The site on this peptidoglycan-binding protein from Alphaproteobacteria mixes acidic and basic side chains with histidines and nonpolar patches, spread over helices and loops. A binder, here an antibody Fv, has to cover the nonpolar surface while finding partners for the polar groups that it takes away from water.

Target sequence: MDAFTRSYIETALWATTGDDGQPLDDKYGPHDIDAATLEAIAADCAAFQSANGADIDAGPCRAGRSSGPIAAGHDYFLTRNGHGAGFWDGDWPDGAAERLTAAAQAAGTWEPYVGDDGRIYGFPA

Starting Fv: VH: EVQLVESGGGLVQPGGSLRLSCATSGYTFREMRIHWVRQAPGKGLEWVASINGRSDYTNYNQRFKGRFTISLDKSKRTAYLQMNSLRAEDTAVYYCASTFLGIFLYWGQGTLVTVSS VL: DIQMTQSPSSLSASVGDRVTITCRASQSFSDPYDNYVHWYQQKPGKAPKVLISYASNRQSGVPSRFSGSGSGTDFTLTISSLQPEDFATYYCQHSYDKPPTFGQGTKVEIK

Backbone model:
């Protein structure tokens, strides 16, 4: 699993509240994601990276974080779902921030949920 | 860059209380889970508690039986560890740390808490 | 809670030696996609520093003499040619489940 996709999944579990009012990462980890759902996540993340590779690889402005792919995976989840942080919050160069924001919003919302079997699924927008 | 700075350690008598502070700076404070991890002299690392910087949800190591409380003041960008009913075995260096991708990536310098008569 | 056991507890070695530290889990820390074990170095008086993530991924700035391997319940940190600056205590940590826990540590002393 590539670094962008790991970061996206960790952010999804960290940022999303389940039906019990708890953040998903309180009880669940990446290993709880349904196999078909994980394949869909990986394909979606691969498409975003393919379309935006130059901006991602150039990376955020001195964010104190690791690589551009890791920062981008985090901000992709937050931006596409309209959270209070994302590519636009000052960590990315102005041109890249605008392009990545637009691309993330165009991808539509995607939010994880817990199925009746206790595994993690998602609704694409 | 992300920085974490602990303060508030010192000498306290058994049964006493102490509040540790973790001042944070950097661009992603609200996107991090903040932890307290302690290390008794000559011993290993022991996870104490965490707080989700986005949801304020908390988790605790059951070994402390509700004696310790983690909290977050977002306006001051500061996390706290309230320690009550302190015992000699609570003597340790207390680190605040943040995780990213499950990894304890950012650590403070630690603050020493000594519990003795 | 998932328990991790490091072996050995301490060791003494010469500069240039190959050093191997193991971490054994009470249950698997792997799924088909990742190994959820990380390695840290801690020098006296300092906070820990991550060396290896997800069993085998060396962090940026970490010398190539450090490597990690393993899956399931058994994980290994290897220092291929020990240097004087490698005197430290090493910890494994899992992120497979909650809460995260650390191994008890391995102290490496250089002769």
């Amino acid at each position: 699993m590539d670094a962008f996709t790991r970061s996206y999944i960790e952010t999804a579990l960290w940022a999303t509240t389940g039906d019990d009012g708890q953040p998903l990462d309180d009880k669940y980890g990446p290993h709880d994601i349904d196999a078909a759902t994980l394949e869909a996540i990986a394909a979606d993340c691969a498409a975003f990276q393919s379309a935006n590779g130059a901006d991602i690889d150039a990376g955020p402005c001195r964010a104190g974080r690791s690589s551009g792919p890791i920062a981008a995976g985090h901000d992709y989840f937050l931006t596409r779902n309209g959270h209070g942080a994302g590519f636009w919050d000052g960590d990315w160069p102005d041109g890249a921030a605008e392009r990545l924001t637009a691309a993330a919003q165009a991808a539509g919302t995607w939010e994880p949920y817990v199925g009746d079997d206790g595994r993690i699924y998602g609704f694409p927008a | 860059e992300v920085q974490l700075v602990e303060s508030g350690g010192g000498l306290v008598q058994p049964g006493g209380s102490l509040r540790l502070s973790c001042a944070t700076s950097g661009y992603t404070f609200r996107e991090m889970r903040i932890h307290w991890v302690r290390q008794a002299p000559g011993k290993g690392l022991e996870w104490v508690a965490s707080i989700n910087g986005r949801s304020d949800y908390t988790n605790y190591n059951q070994r402390f039986k509700g004696r310790f409380t983690i909290s977050l003041d977002k306006s001051k960008r500061t996390a706290y560890l309230q320690m009550n009913s302190l015992r000699a075995e609570d003597t340790a260096v207390y680190y605040c740390a943040s995780t990213f991708l499950g990894i304890f990536l950012y650590w403070g310098q630690g603050t020493l808490v000594t519990v003795s008569s | 809670d998932i328990q991790m056991t490091q072996s050995p507890s301490s060791l003494s070695a010469s500069v240039g030696d190959r050093v191997t530290i193991t971490c054994r889990a009470s249950q698997s820390f792997s799924d088909p996609y990742d190994n959820y074990v990380h390695w840290y170095q801690q020098k006296p008086g300092k906070a820990p520093k991550v060396l290896i993530s997800y069993a085998s991924n060396r962090q940026s700035g970490v010398p190539s003499r450090f490597s990690g391997s393993g899956s399931g319940t058994d994980f290994t940190l290897t220092i291929s040619s020990l240097q004087p600056e490698d005197f430290a205590t090493y910890y494994c940590q899992h992120s497979y489940d909650k809460p995260p826990t650390f191994g008890q540590g391995t102290k490496v002393e250089i002769k």

All structures and outcomes are computer predictions of binding, and none is measured. Binder residues carry HC (heavy chain) or LC (light chain), and unprefixed residues belong to the target. Numbering is sequential along each chain and follows no antibody scheme. Each variant is built on the baseline, the best design up to that point.

The first edit, LC Y36→R, replaces a CDR-L1 tyrosine that rests against P30. On this prediction, it would make binding weaker. The model cannot place the variant with confidence, so its contacts are unknown. Aromatic rings stack well on proline, and a flexible, charged chain may be a poor substitute.

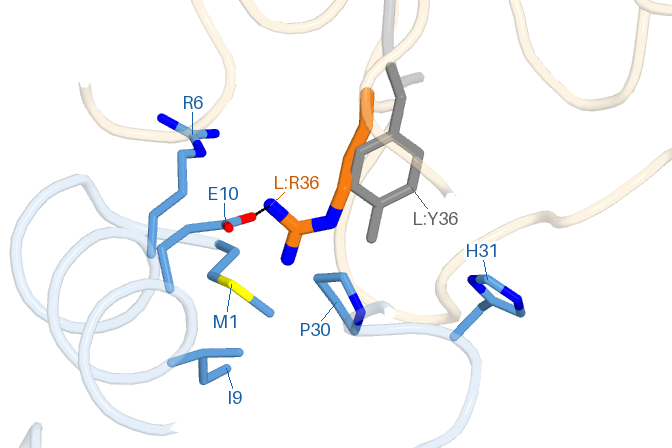
LC Y36→R near target R6, P30 and H31, with the old side chain gray, the new one orange and target residues blue. Here and below, any dashes link polar atoms that lie close in one sampled model; the text counts only contacts that most of the models share.

HC E31→L removes a CDR-H1 glutamate that forms a salt bridge with R65 and a hydrogen bond with H74, and lies close to D75. For this variant, binding probably improves. The leucine makes no persistent target contact, while neighboring HC M32 comes to rest on W14. Relief of repulsion from D75 may outweigh the lost salt bridge. The edit is carried forward.

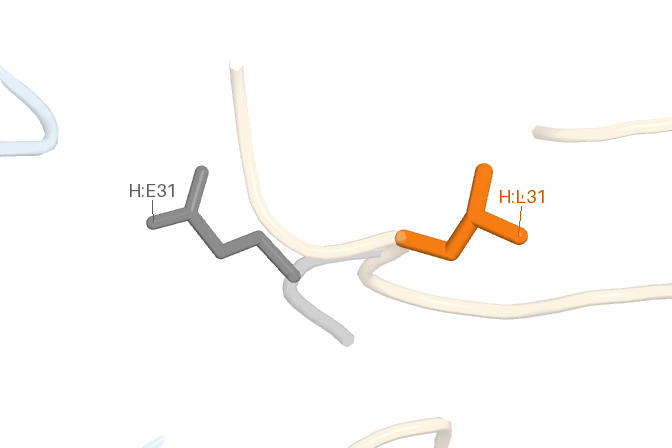
HC E31→L, with the old binder laid onto the new pose and no target residue near enough to draw.

HC N59→T and HC L101→K come together. The CDR-H2 asparagine hydrogen-bonds to D26, and the CDR-H3 leucine lies against R6, S7, E10 and I70. Against the baseline, the variant loses heavily on predicted affinity. No reliable pose emerges. Threonine may be too short to reach D26, and lysine would bring positive charge toward R6 and nonpolar I70, but the effects cannot be separated.

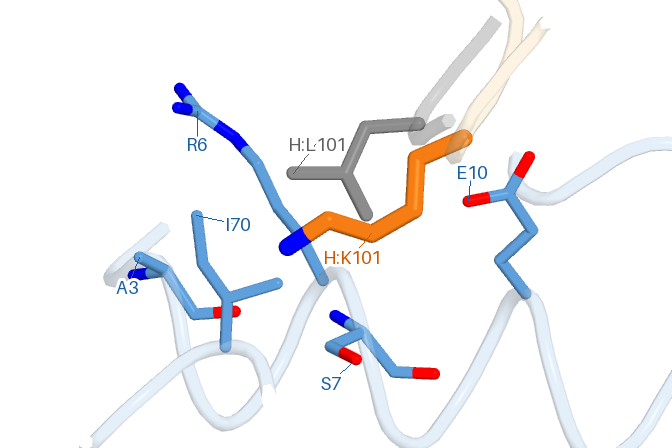
HC L101→K near target R6, S7, E10 and I70, with the variant laid onto the earlier design's pose.

HC N52→G and LC Y36→P replace a CDR-H2 asparagine hydrogen-bonded to W14 and the tyrosine on P30. After these edits, the computed affinity is much lower. The pose is again uncertain. Glycine has no side chain to offer W14, and proline removes the aromatic ring and constrains the backbone, so either could be responsible.

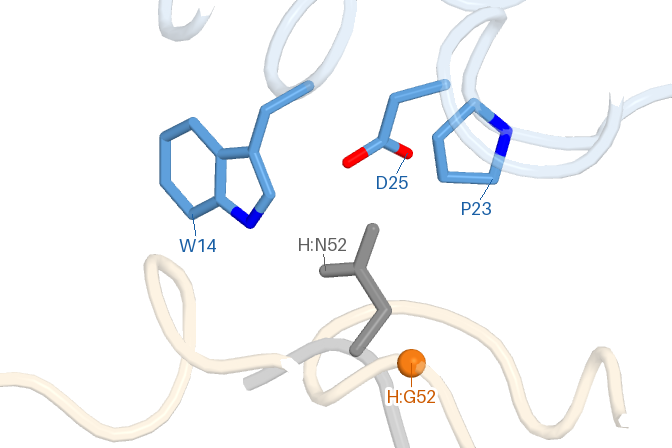
HC N52→G near target W14, P23 and D25.

HC F29→M changes a CDR-H1 phenylalanine that touches I70, A71 and H74. With this edit, predicted affinity roughly holds. Methionine keeps only the H74 contact, and LC D31 loses touch with H31. The ring's extra contacts apparently add little, and the baseline stays.

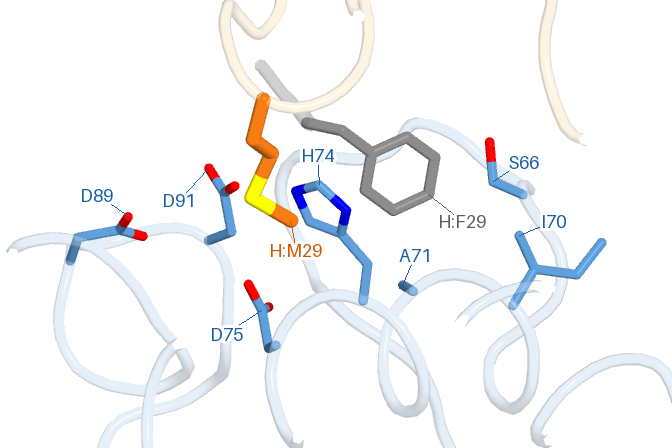
HC F29→M near target I70, A71 and H74.

LC Y36→Q puts a neutral amide in place of the ring on P30. On this prediction, the edit would make binding weaker. Glutamine only grazes R6. LC Y33 moves onto P30 and LC P32 onto L38, but LC D34 loses its salt bridge with R6 and LC D31 leaves H31. As with arginine, the loss suggests that the ring matters, perhaps partly by positioning the loop.

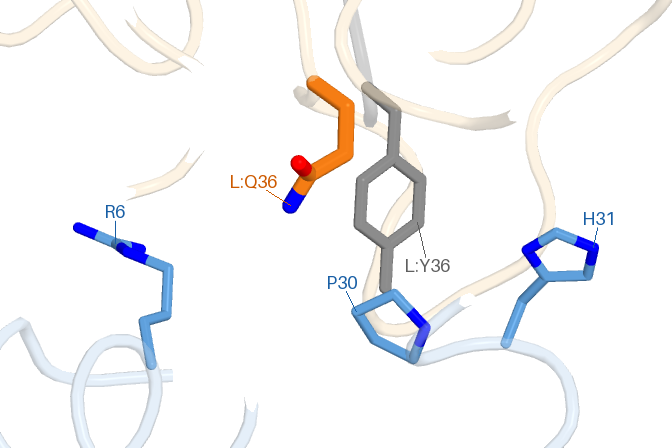
LC Y36→Q near target R6, P30 and H31.

LC D31→Y replaces a CDR-L1 aspartate that sits against H31. For this variant, binding probably improves. Tyrosine keeps that contact and hydrogen-bonds to R119 and the backbone of I33 and A35. LC D34 gains a hydrogen bond to the M1 backbone, although HC R54 loses its bond to the A15 backbone. The longer, aromatic side chain seems to reach surface that aspartate cannot, and it enters the baseline.

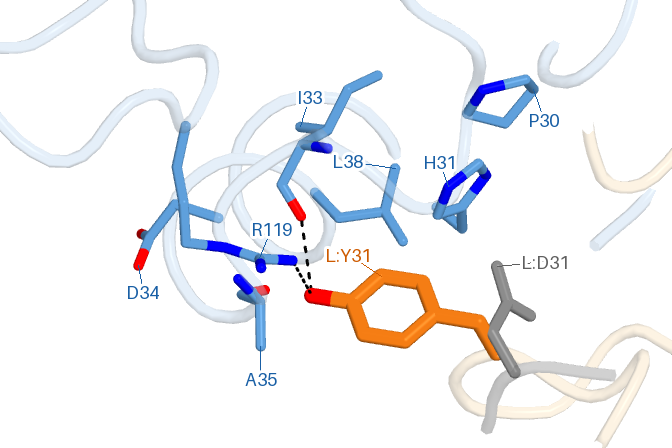
LC D31→Y near target H31, I33, A35 and R119.

HC F100→R and LC K98→H alter both CDR3 loops. The phenylalanine contacts I70, and the lysine lies along D25 and D26, hydrogen-bonding to the D25 backbone. Against the baseline, the variant wins on predicted affinity. The arginine forms a salt bridge with E10 and a hydrogen bond with S7, while the histidine only brushes the aspartates. HC R30 loses salt bridges with D75 and D91. Charge pairing with E10 is a plausible source of the gain, though neither edit is tested alone. Both are kept.

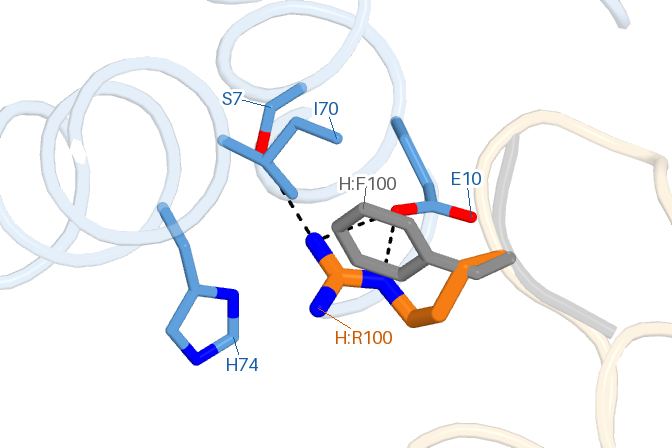
HC F100→R near target S7, E10 and I70.

HC R54→K is combined with LC Y36→R. The CDR-H2 arginine lies against W14 and A15 and hydrogen-bonds to H83 and the A15 backbone, while the tyrosine covers P30. After these edits, the modelled affinity is much lower. The Fv adopts a different pose, with the lysine touching only H83 and the new arginine bonding to the backbone from D25 to Y28. The LC edit is already unfavorable alone, so the cost of lysine remains unclear.

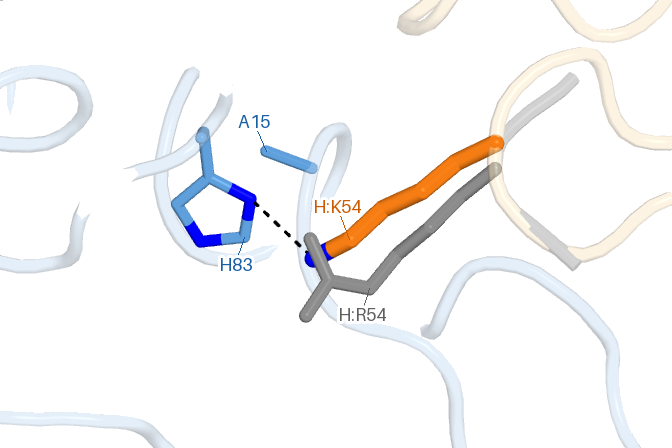
HC R54→K near target A15 and H83, with the old binder laid onto the new pose.

HC R33→Q and HC G102→A replace a CDR-H1 arginine salt-bridged to D25 and a CDR-H3 glycine that just reaches E10. As a result, predicted affinity decreases. Glutamine still hydrogen-bonds to D25 and the alanine backbone bonds to E10, but LC Y31 loses its hold on H31, I33 and A35. The missing charge pair may explain the decline, although an effect of alanine cannot be excluded.

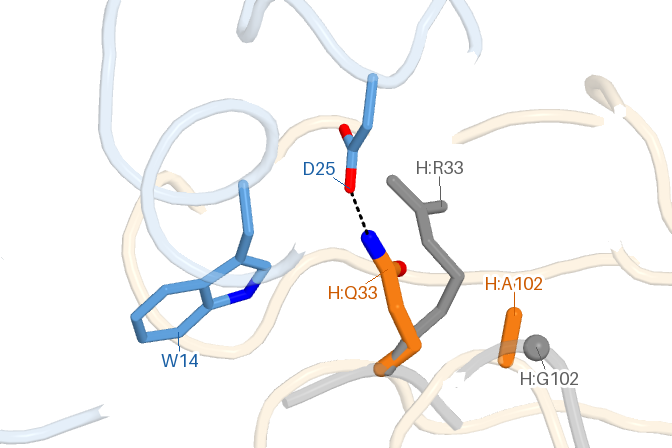
HC R33→Q and HC G102→A, with target W14 and D25.

HC M32→R accompanies LC Y36→I. The CDR-H1 methionine nestles among E10, T11, W14 and H74, and the tyrosine rests on P30. On this prediction, the pair would make binding much weaker. The pose shifts, the arginine reaches only H74, and isoleucine finds no lasting contact. Hydrogen bonds from HC N59 to D26 and HC R100 to S7 also disappear. A charge may fit poorly in the methionine's niche, and a branched side chain may not replace a flat ring.

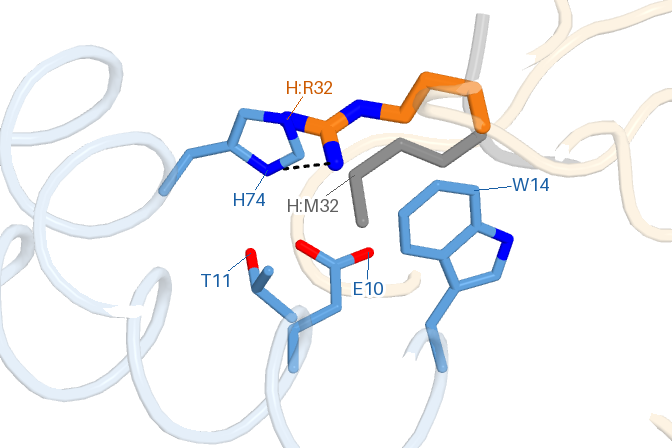
HC M32→R near target E10, T11, W14 and H74.

HC G53→P replaces a CDR-H2 glycine in marginal contact with W14. For this variant, binding probably persists about unchanged. Proline makes no consistent target contact, and the loop appears to tolerate its rigidity. The baseline is retained.

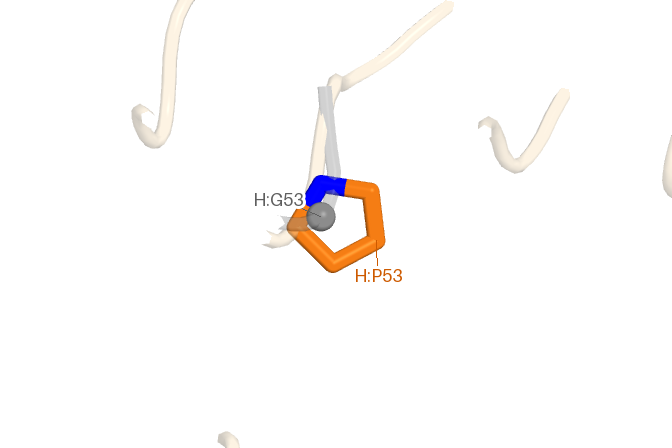
HC G53→P, with no target residue near enough to draw.

LC Y96→R changes a CDR-L3 tyrosine that leans on H31 and bonds to it through the backbone. Against the baseline, the variant loses on predicted affinity. Arginine keeps both interactions, so its own contacts do not explain the result. The cost may be indirect, since LC Y31 loses hydrogen bonds to A35 and R119, and LC P32 leaves L38.

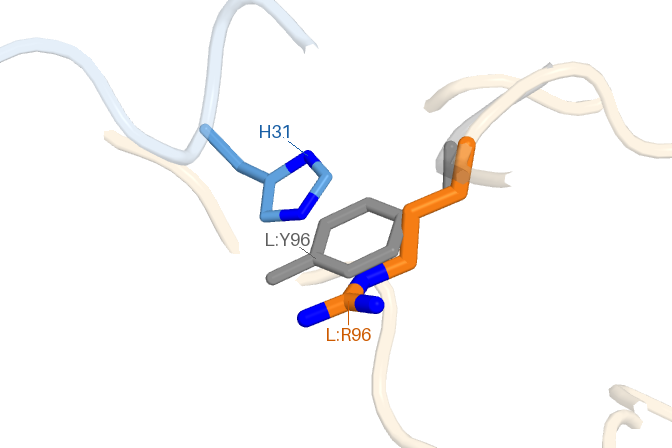
LC Y96→R beside target H31.

HC L101→M replaces the leucine against R6, S7, E10 and I70, whose backbone also bonds to E10. After this edit, the computed affinity is about the same. Methionine reproduces these contacts, suggesting that either medium-sized nonpolar side chain suits the position. Leucine stays in the baseline.

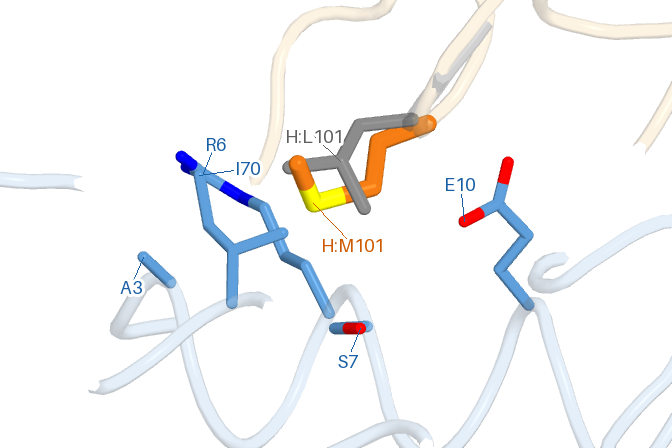
HC L101→M near target R6, S7, E10 and I70.

LC Y36→F and LC N57→D change the tyrosine on P30 and a CDR-L2 asparagine at the fringe of R6. As a result, predicted affinity increases. Phenylalanine preserves the P30 contact, and aspartate forms a salt bridge with R6. HC R30 regains D75 and contacts L78 and A85, while LC Y31 loses its hydrogen bonds to I33, A35 and R119. Keeping the ring while adding a charge pair plausibly helps, though neither edit is isolated. Both are carried forward.

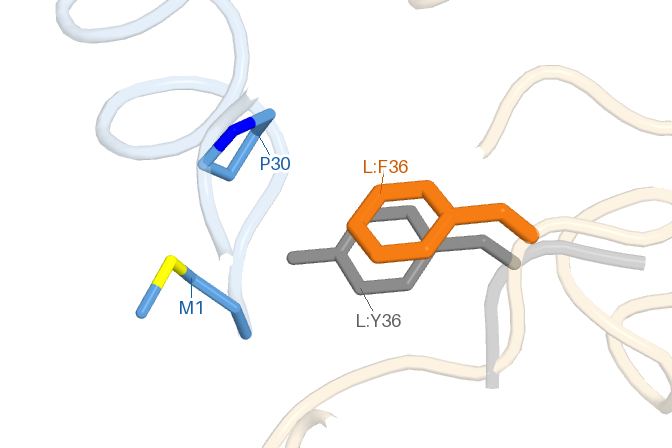
LC Y36→F near target M1 and P30.

HC N52→L replaces the asparagine that lies against W14 and hydrogen-bonds to its side chain and backbone. On this prediction, the edit would make binding much weaker. Leucine touches W14 and P23 but cannot make those bonds, and HC M32 loses contact with E10. The amide's hydrogen bonds therefore appear important, consistent with the poor showing of the variant containing glycine here.

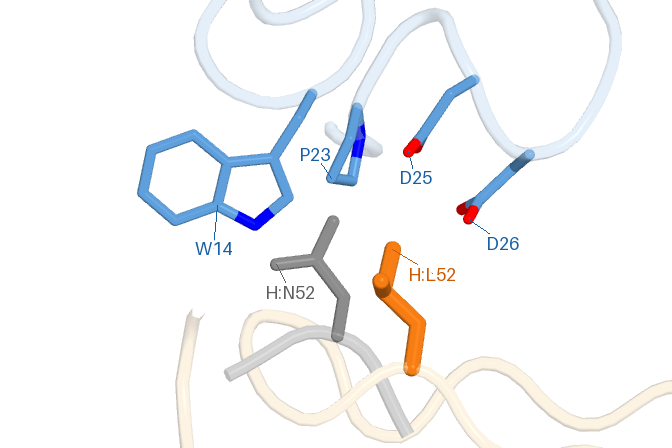
HC N52→L near target W14, P23, D25 and D26.

The best design combines HC E31→L and HC F100→R with LC D31→Y, LC Y36→F, LC N57→D and LC K98→H. Its predicted binding is far better than that of the starting Fv, and its interface is modelled with confidence.

Final Fv: VH: EVQLVESGGGLVQPGGSLRLSCATSGYTFRLMRIHWVRQAPGKGLEWVASINGRSDYTNYNQRFKGRFTISLDKSKRTAYLQMNSLRAEDTAVYYCASTRLGIFLYWGQGTLVTVSS VL: DIQMTQSPSSLSASVGDRVTITCRASQSFSYPYDNFVHWYQQKPGKAPKVLISYASDRQSGVPSRFSGSGSGTDFTLTISSLQPEDFATYYCQHSYDHPPTFGQGTKVEIK

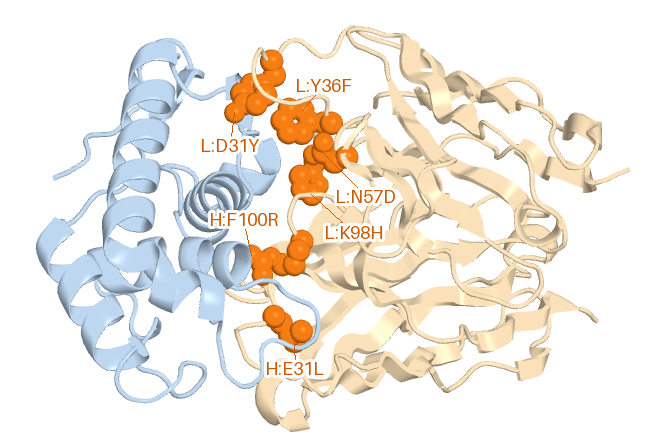
The final complex, with the target pale blue, the binder pale orange and the side chains that differ from the start as orange spheres.

For this target, the predictions favor a hydrogen-bonding amide at HC 52 against W14 and aromatic rings at LC 31, LC 36 and LC 96 around P30 and H31. Leucine or methionine suits HC 101 beside I70. With less direct support, they favor methionine at HC 32 against W14 and H74, and arginine at HC 54 toward A15 and H83. The best model also matches charges locally: HC R30 meets D75 and D89, HC R33 meets D25 and D26, HC R100 meets E10, and LC D34 and LC D57 meet R6. HC 29 and HC 53 tolerate the edits tried. The predictions argue against glutamate at HC 31 near D75, leucine at HC 52, and arginine or glutamine in place of the ring at LC 36, as well as arginine at LC 96.